User: The target is the bacterial small ribosomal subunit protein bS16: MAVVIRLSRKGQKKRPFYRLVAAEKGSKRDGRFLEILGTYNPMLEEEKENLPKISLKEDRIQYWLGNGALPTKVARSVIFKGSETLKKEITETENARIEKKRAKRKARAAKQKSAA

The starting design is a 94-residue minibinder: SAEEIIRKLDELVKEKKFREFAKFAVEKLHELDKAGDKQGIAMLLVDMGESLNDAKPSEVKEVVKLMQEFAKEAGFPGFKKILRVFLKLMGIIN

In silico complex, binder last:
């Protein structure tokens, strides 16, 4: 089962916001999700409202990332703004994947050169 | 409604109708800008980004180019600032 971390629009017309959710890939965006991972309110002025623009359940996000869930590009940007810890962890995972792909290409290229 | 807009955006991406996506997006952003609805703009940019998540990088580039063309045709003076926010959300620029 492929899991995506994405934004799900919530709230009433005058005060909409987003929930960060873990959901099955391919499910409808306004449909069922597996777990609520946080909230994002893009226009909230934190000092004026005395409320956070971004609220994240870091341990639950870590859990889903560790089980292979992928954030959407926008969800990734929200997570990066809301948690330096998760930003470092996601960046390290992405860099490791890039280095693994480069090593695999290098090994394949070396194998082709040694073949006569 | 917001739900109808989201479904339309998702449908247009699924059907690879990127010219129509760009036209619809600019029209809705322009409506919101004329109304002074800054929250509506911010929310629509998130919705657009979520719809385009599985599009190829070349398809996202095409959408961006087409949106700039439609905004110029419409006389949408604030569009460049809005586009910059969108590109940041998508991780295309810093």
């Amino acid at each position: 089962m492929a899991v995506v971390i994405r934004l799900s629009r919530k709230g009433q017309k005058k005060r909409p916001f987003y929930r960060l959710v873990a959901a099955e890939k391919g499910s409808k965006r306004d449909g069922r999700f597996l777990e609520i991972l946080g909230t994002y309110n893009p226009m909230l002025e934190e000092e004026k409202e005395n409320l956070p623009k971004i609220s994240l359940k870091e341990d639950r996000i870590q859990y889903w990332l560790g089980n292979g869930a992928l954030p959407t590009k926008v969800a990734r940007s929200v997570i990066f703004k809301g948690s330096e810890t998760l930003k470092k962890e996601i960046t390290e995972t992405e860099n490791a994947r890039i280095e693994k792909k480069r090593a695999k290409r290098k090994a394949r290229a070396a194998k082709q050169k040694s073949a006569a | 409604s917001a739900e109808e807009i989201i479904r339309k955006l998702d449908e247009l991406v699924k059907e690879k109708k990127f010219r129509e996506f760009a036209k619809f997006a600019v029209e809705k952003l322009h409506e919101l800008d004329k109304a002074g609805d800054k929250q509506g703009i911010a929310m629509l940019l998130v919705d657009m980004g979520e719809s385009l998540n599985d599009a190829k990088p070349s398809e996202v580039k095409e959408v961006v180019k087409l949106m700039q063309e439609f905004a110029k045709e419409a006389g949408f003076p604030g569009f460049k600032k809005i586009l910059r926010v969108f590109l940041k959300l998508m991780g295309i620029i810093n």

Where do they meet?

Expert: All structures and binding effects here are computed predictions, not laboratory measurements. Binder helix 3 forms most of the interface. Its Gln39, Ala42, Met43 and Val46 cover a largely nonpolar patch including target Leu7, Pro16, Tyr18, Pro42 and Met43. Further along, binder Asp47, Glu50, Ser51 and Asn53 make polar contacts around target Arg9, Arg29, Thr72 and Lys73. Binder helices 1 and 5 add contacts at the edges.

User: The first step puts glycine in place of the binder's Ile6. What happens?

Expert: Predicted binding is stronger. In helix 1, Ile6 only grazes target Arg9 and Arg29. Glycine makes a backbone hydrogen bond with that Arg29, and binder Asp47 trades its backbone bond to the same arginine for a salt bridge. Removing bulk may give the arginine room. This becomes the parent, the design that subsequent mutations build on.

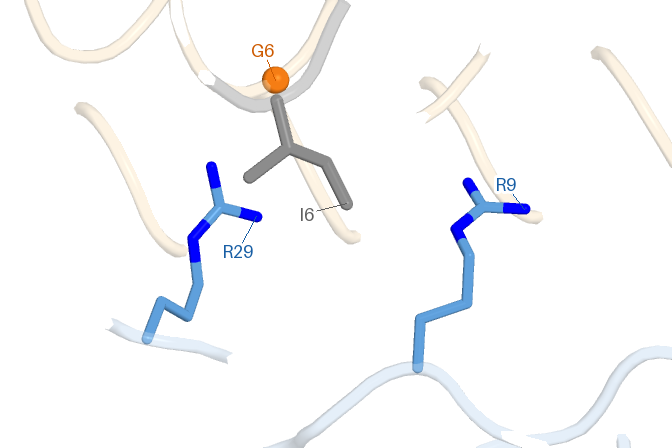
Glycine in place of Ile6 near target Arg9 and Arg29, with the old side chain gray, the new residue orange and target residues blue. Here and below, any dashes link polar atoms that lie close in one sampled model; the text counts only contacts that most of the models share.

User: What about arginine in place of Met90?

Expert: It scores far below the parent. Met90, in helix 5, lightly touches target Lys73 and Val74, and the variant has no reliable placement. A charged side chain may suit this spot less than a nonpolar one.

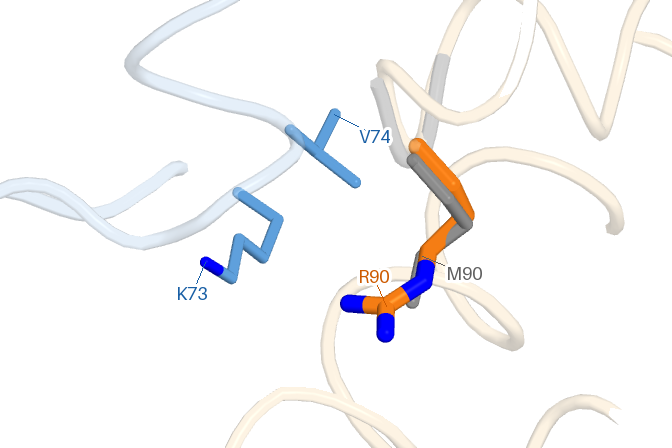
Arginine in place of Met90, with target Lys73 and Val74.

User: And tyrosine in place of Asp54?

Expert: The predicted effect is negative. This loop aspartate just reaches target Lys25, whereas tyrosine rests against it. An acid near the lysine may be worth more than the extra aromatic contact.

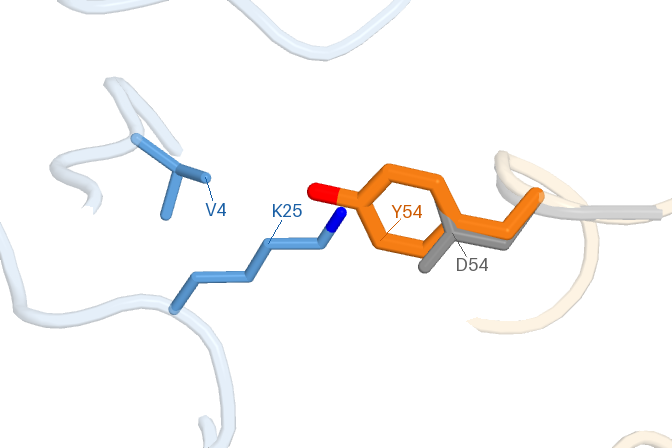
Tyrosine in place of Asp54, with target Val4 and Lys25.

User: Next comes histidine in place of Asp10, with isoleucine in place of Met43.

Expert: Predicted affinity decreases sharply. In the parent, Asp10 forms a salt bridge with target Arg29, while binder Met43 lies across target Arg9, Pro16, Phe17 and Tyr18. No dependable arrangement emerges for the variant. The lost charge or the shorter, branched isoleucine could each be responsible.

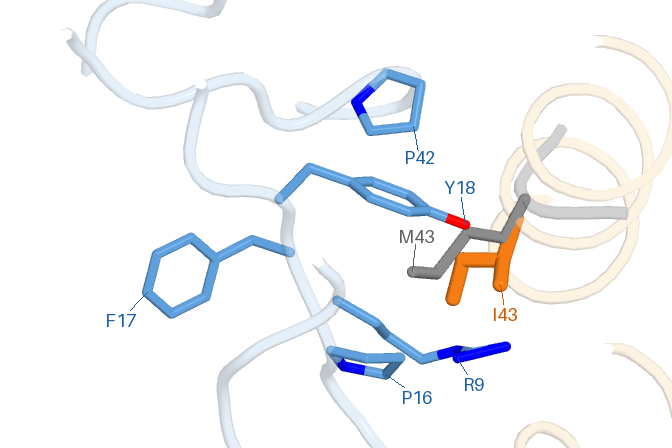
Isoleucine in place of binder Met43, with target Arg9, Pro16, Phe17 and Tyr18.

User: How about leucine in place of Glu50 and glutamate in place of Lys88?

Expert: The pair is computed to be very unfavorable, and the binder's position becomes uncertain. Glu50 hydrogen-bonds to target Thr72 and the backbone of target Leu7, which a leucine side chain cannot do. Binder Lys88 only skims target Ser77, though its charge reversal may also matter.

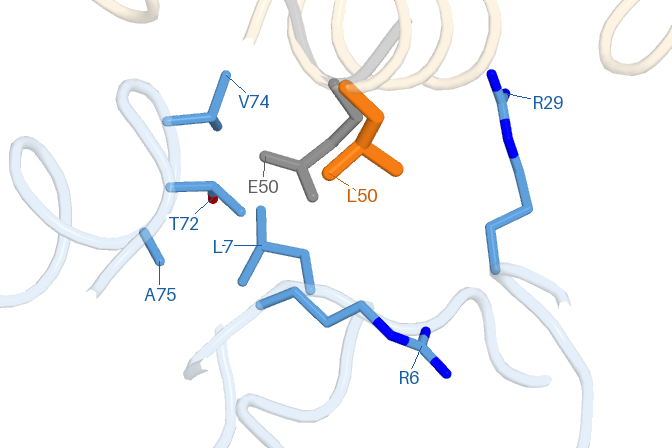
Leucine in place of Glu50, with target Leu7, Arg29 and Thr72.

User: What about glutamine in place of Glu50, with tryptophan in place of Asp54?

Expert: Predicted binding is weaker, and the binder docks differently. Gln50 leaves the glutamate's partners for target Glu35 and the backbone of target Ile36, while binder Trp54 finds no lasting partner. Removing both acids may loosen the hold on this basic surface.

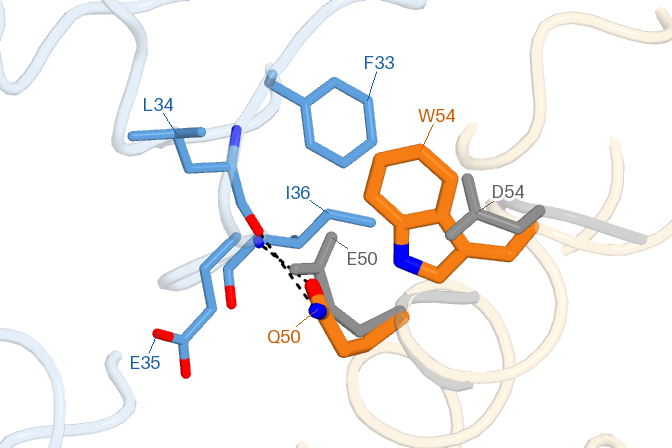
Glutamine in place of Glu50 and tryptophan in place of Asp54, with target Glu35 and Ile36 and the old binder overlaid on the new pose.

User: And isoleucine in place of Asp10, plus tyrosine in place of Asn53?

Expert: This scores far below the parent, with no trustworthy docking. Isoleucine cannot keep the salt bridge to target Arg29. Binder Asn53 sits against target Thr72 and hydrogen-bonds with target Lys73, where a large ring might not fit. The two effects cannot be separated.

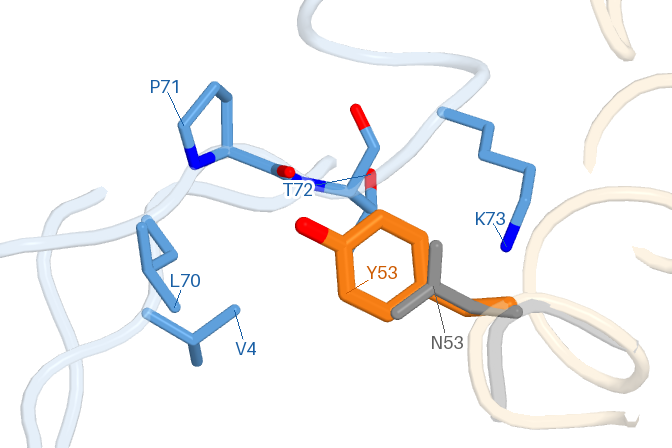
Tyrosine in place of Asn53, overlaid on the parent's pose, with target Thr72 and Lys73.

User: This step has glutamate in place of Arg7 and methionine in place of Leu44.

Expert: Predicted affinity increases, and both mutations enter the parent. Binder position 7 has no persistent target contact before or after, and position 44 loses its faint touch on target Arg9. Elsewhere, binder Asp47 regains its backbone bond with target Arg29, while contact with target Phe17 and the hydrogen bond to target Leu7 disappear. These contacts do not explain the gain, though a more negative binder may complement the basic target.

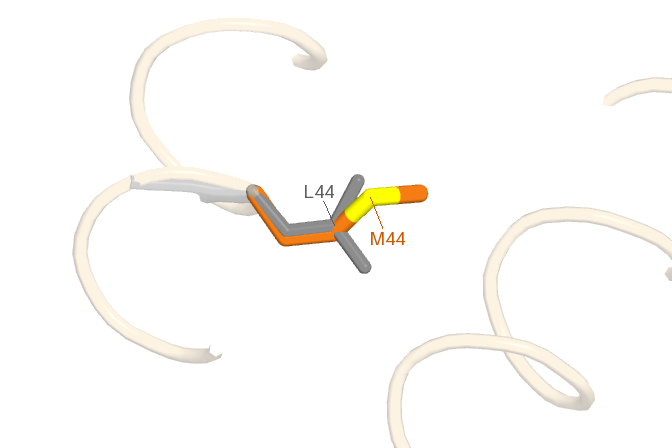
Methionine in place of binder Leu44, with no target residue near enough to draw.

User: What follows from tyrosine in place of Asp10 and glutamine in place of Ala42?

Expert: The predicted effect is strongly negative. Tyr10 gives up the salt bridge to target Arg29 and gains no steady replacement. Binder Gln42 hydrogen-bonds to target Tyr40 and keeps target Pro42, but loses alanine's contact with target Met43. Binder Gln39 and Val46 also part from target Pro16 and Leu7, respectively. Lost charge and crowding could both contribute.

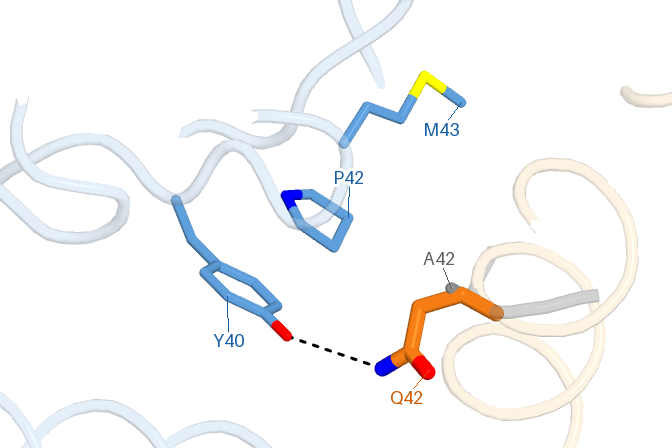
Glutamine in place of Ala42, with target Tyr40, Pro42 and Met43.

User: And tyrosine in place of Gln39, with arginine in place of Met90?

Expert: Predicted binding is much weaker. Tyr39 still touches target Pro16 and Met43 but lacks glutamine's hydrogen bond to that proline's backbone. Binder Arg90 leans on target Lys73, while binder Asn53 loses a backbone bond to that lysine and binder Val46 leaves target Val74. The arginine was unfavorable alone, making it a likely contributor.

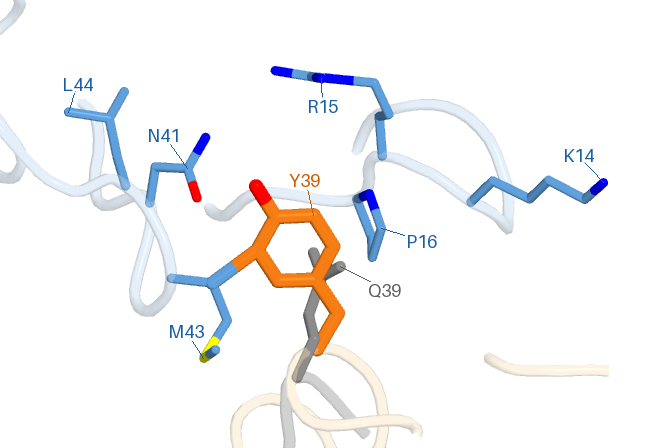
Tyrosine in place of Gln39, with target Pro16, Asn41 and Met43.

User: How about tyrosine in place of Lys38 and aspartate in place of Asn53?

Expert: The pair is computed to be favorable and is carried forward. Lys38 hardly reaches target Met43, whereas the tyrosine settles against target Leu44, as binder Ile41 now does. Binder Asp53 keeps asparagine's contacts with target Thr72 and Lys73 and adds a salt bridge to the lysine. Wider nonpolar contact and a complementary charge of unchanged size may both help.

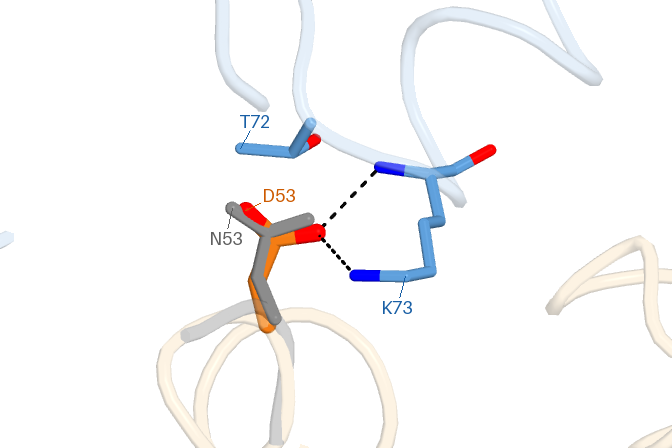
Aspartate in place of Asn53, with target Thr72 and Lys73.

User: On this parent, what comes of tyrosine in place of Gln39 and arginine in place of Met90?

Expert: Predicted affinity decreases. Tyr39 keeps glutamine's current hydrogen bond to target Asn41, adds one to the backbone of target Pro16, and shifts from target Met43 to Pro42. However, binder Arg90 brings its positive charge close to target Lys73, and binder Asp53 loses a backbone bond there. That disturbance may outweigh anything the tyrosine offers.

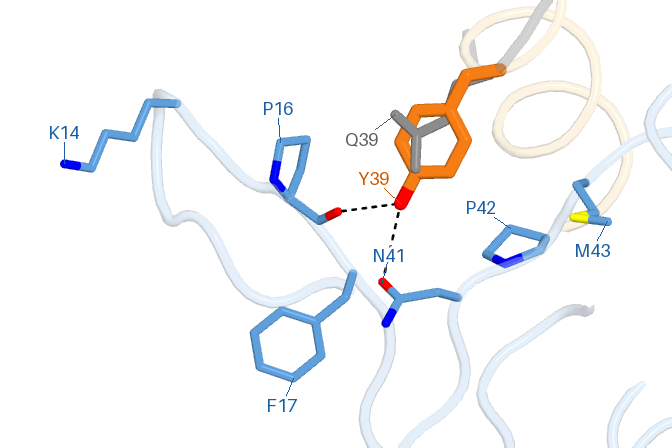
Tyrosine in place of Gln39, with target Pro16, Asn41 and Pro42.

User: What does histidine in place of Gly49 do?

Expert: It scores far below the parent. Gly49, in helix 3, makes glancing contact with target Val74, and the variant cannot be placed with confidence. The helix probably approaches too closely here to admit a ring.

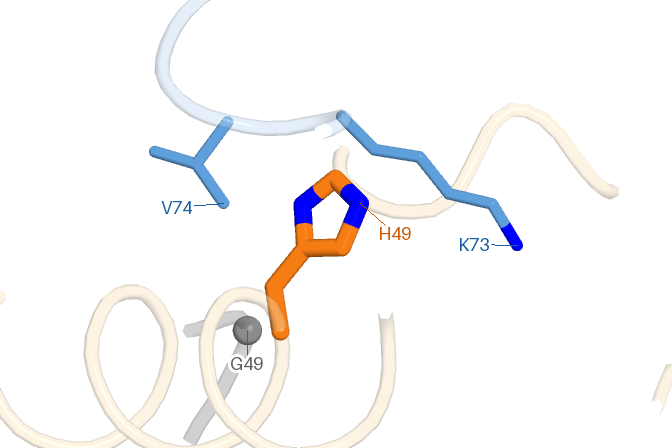
Histidine in place of Gly49, with target Lys73 and Val74.

User: And tryptophan in place of both Ile82 and Leu89?

Expert: The predicted effect is negative. In helix 5, Ile82 has no regular target partner, and Leu89 touches target Val74. Both tryptophans reach target Leu44 instead, and the backbone bond to target Ser77 survives. Binder Gln39 and Ala42 lose target Met43, suggesting that the bulk disturbs the fit along that loop.

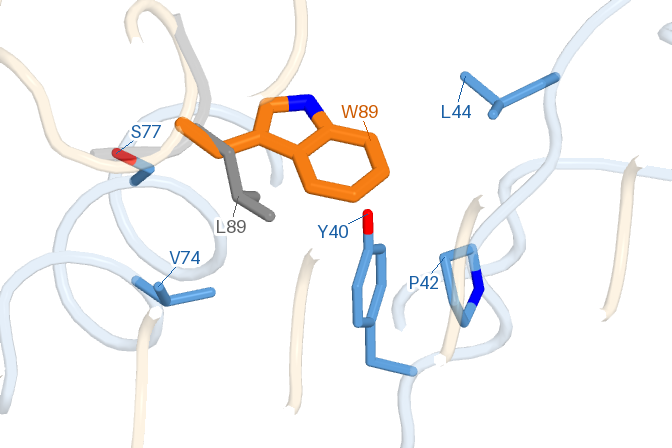
Tryptophan in place of Leu89, with target Leu44, Val74 and Ser77.

User: What about phenylalanine in place of binder Met43, with glutamate in place of Met90?

Expert: Together they are computed to be highly unfavorable. Phe43 keeps methionine's partners and adds target Phe17 and Pro42, while binder Glu90 remains at the fringe of target Lys73 and Val74, forming no salt bridge. Binder Tyr38 and Ile41 lose target Leu44, and binder Gln39 loses its bond to target Asn41. The rigid ring may displace that loop, or the charge at 90 may be costly.

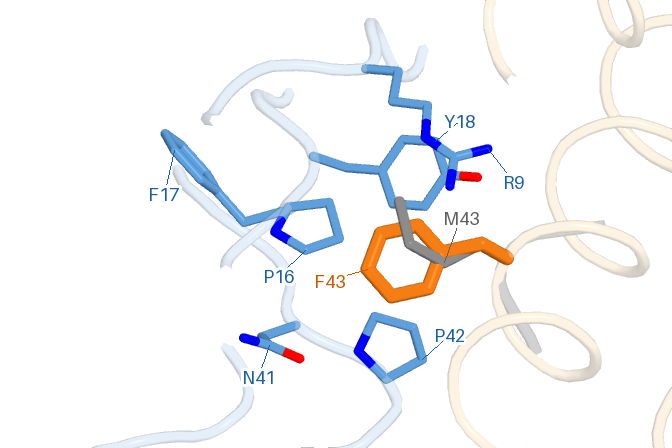
Phenylalanine in place of binder Met43, with target Pro16, Phe17, Tyr18 and Pro42.

User: And leucine in place of Ala42?

Expert: Predicted binding is weaker. Alanine nestles among target Pro42, Met43 and Leu44, but leucine retains only the proline. Neighboring binder contacts with target Leu44 and Asn41 also vanish, so the larger side chain plausibly holds the loop away.

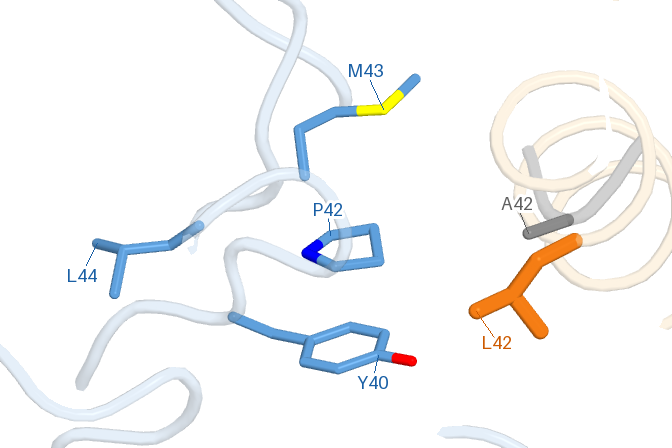
Leucine in place of Ala42, with target Pro42, Met43 and Leu44.

User: Which design is best overall?

Expert: The one carrying Gly6, Glu7, Tyr38, Met44 and Asp53, which scores far above the start and has a confidently predicted interface: SAEEIGEKLDELVKEKKFREFAKFAVEKLHELDKAGDYQGIAMMLVDMGESLDDAKPSEVKEVVKLMQEFAKEAGFPGFKKILRVFLKLMGIIN

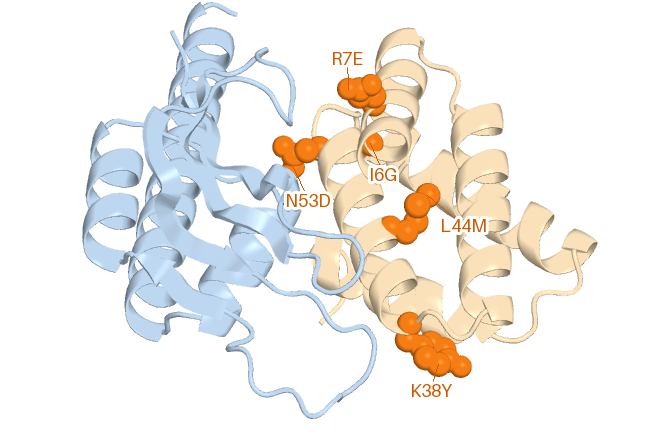
The final complex, with the target pale blue, the binder pale orange and side chains that differ from the start as orange spheres.

User: What does this target want from a binder?

Expert: The predictions favor a helix with a snug nonpolar stretch followed by an acidic one. In the first, binder Tyr38 and Ile41 cover target Leu44, binder Gln39 hydrogen-bonds to target Asn41, and the binder's flexible Met43 and compact Val46 meet the patch around target Tyr18.

In the second, binder Asp47 pairs with target Arg9 and Arg29, binder Glu50 hydrogen-bonds to target Leu7 and Thr72, and binder Asp53 pairs with target Lys73. Acids at binder positions 10 and 54 also appear worth keeping, though the evidence for 10, 50 and 53 comes from paired mutations.

Small residues are favored at binder positions 6, 42 and 49, and methionine over arginine at 90. The changes to avoid are removing interface acids, placing positive charge beside target Lys73, and adding bulk that gains a local contact at the expense of those along the target loop from Asn41 to Leu44.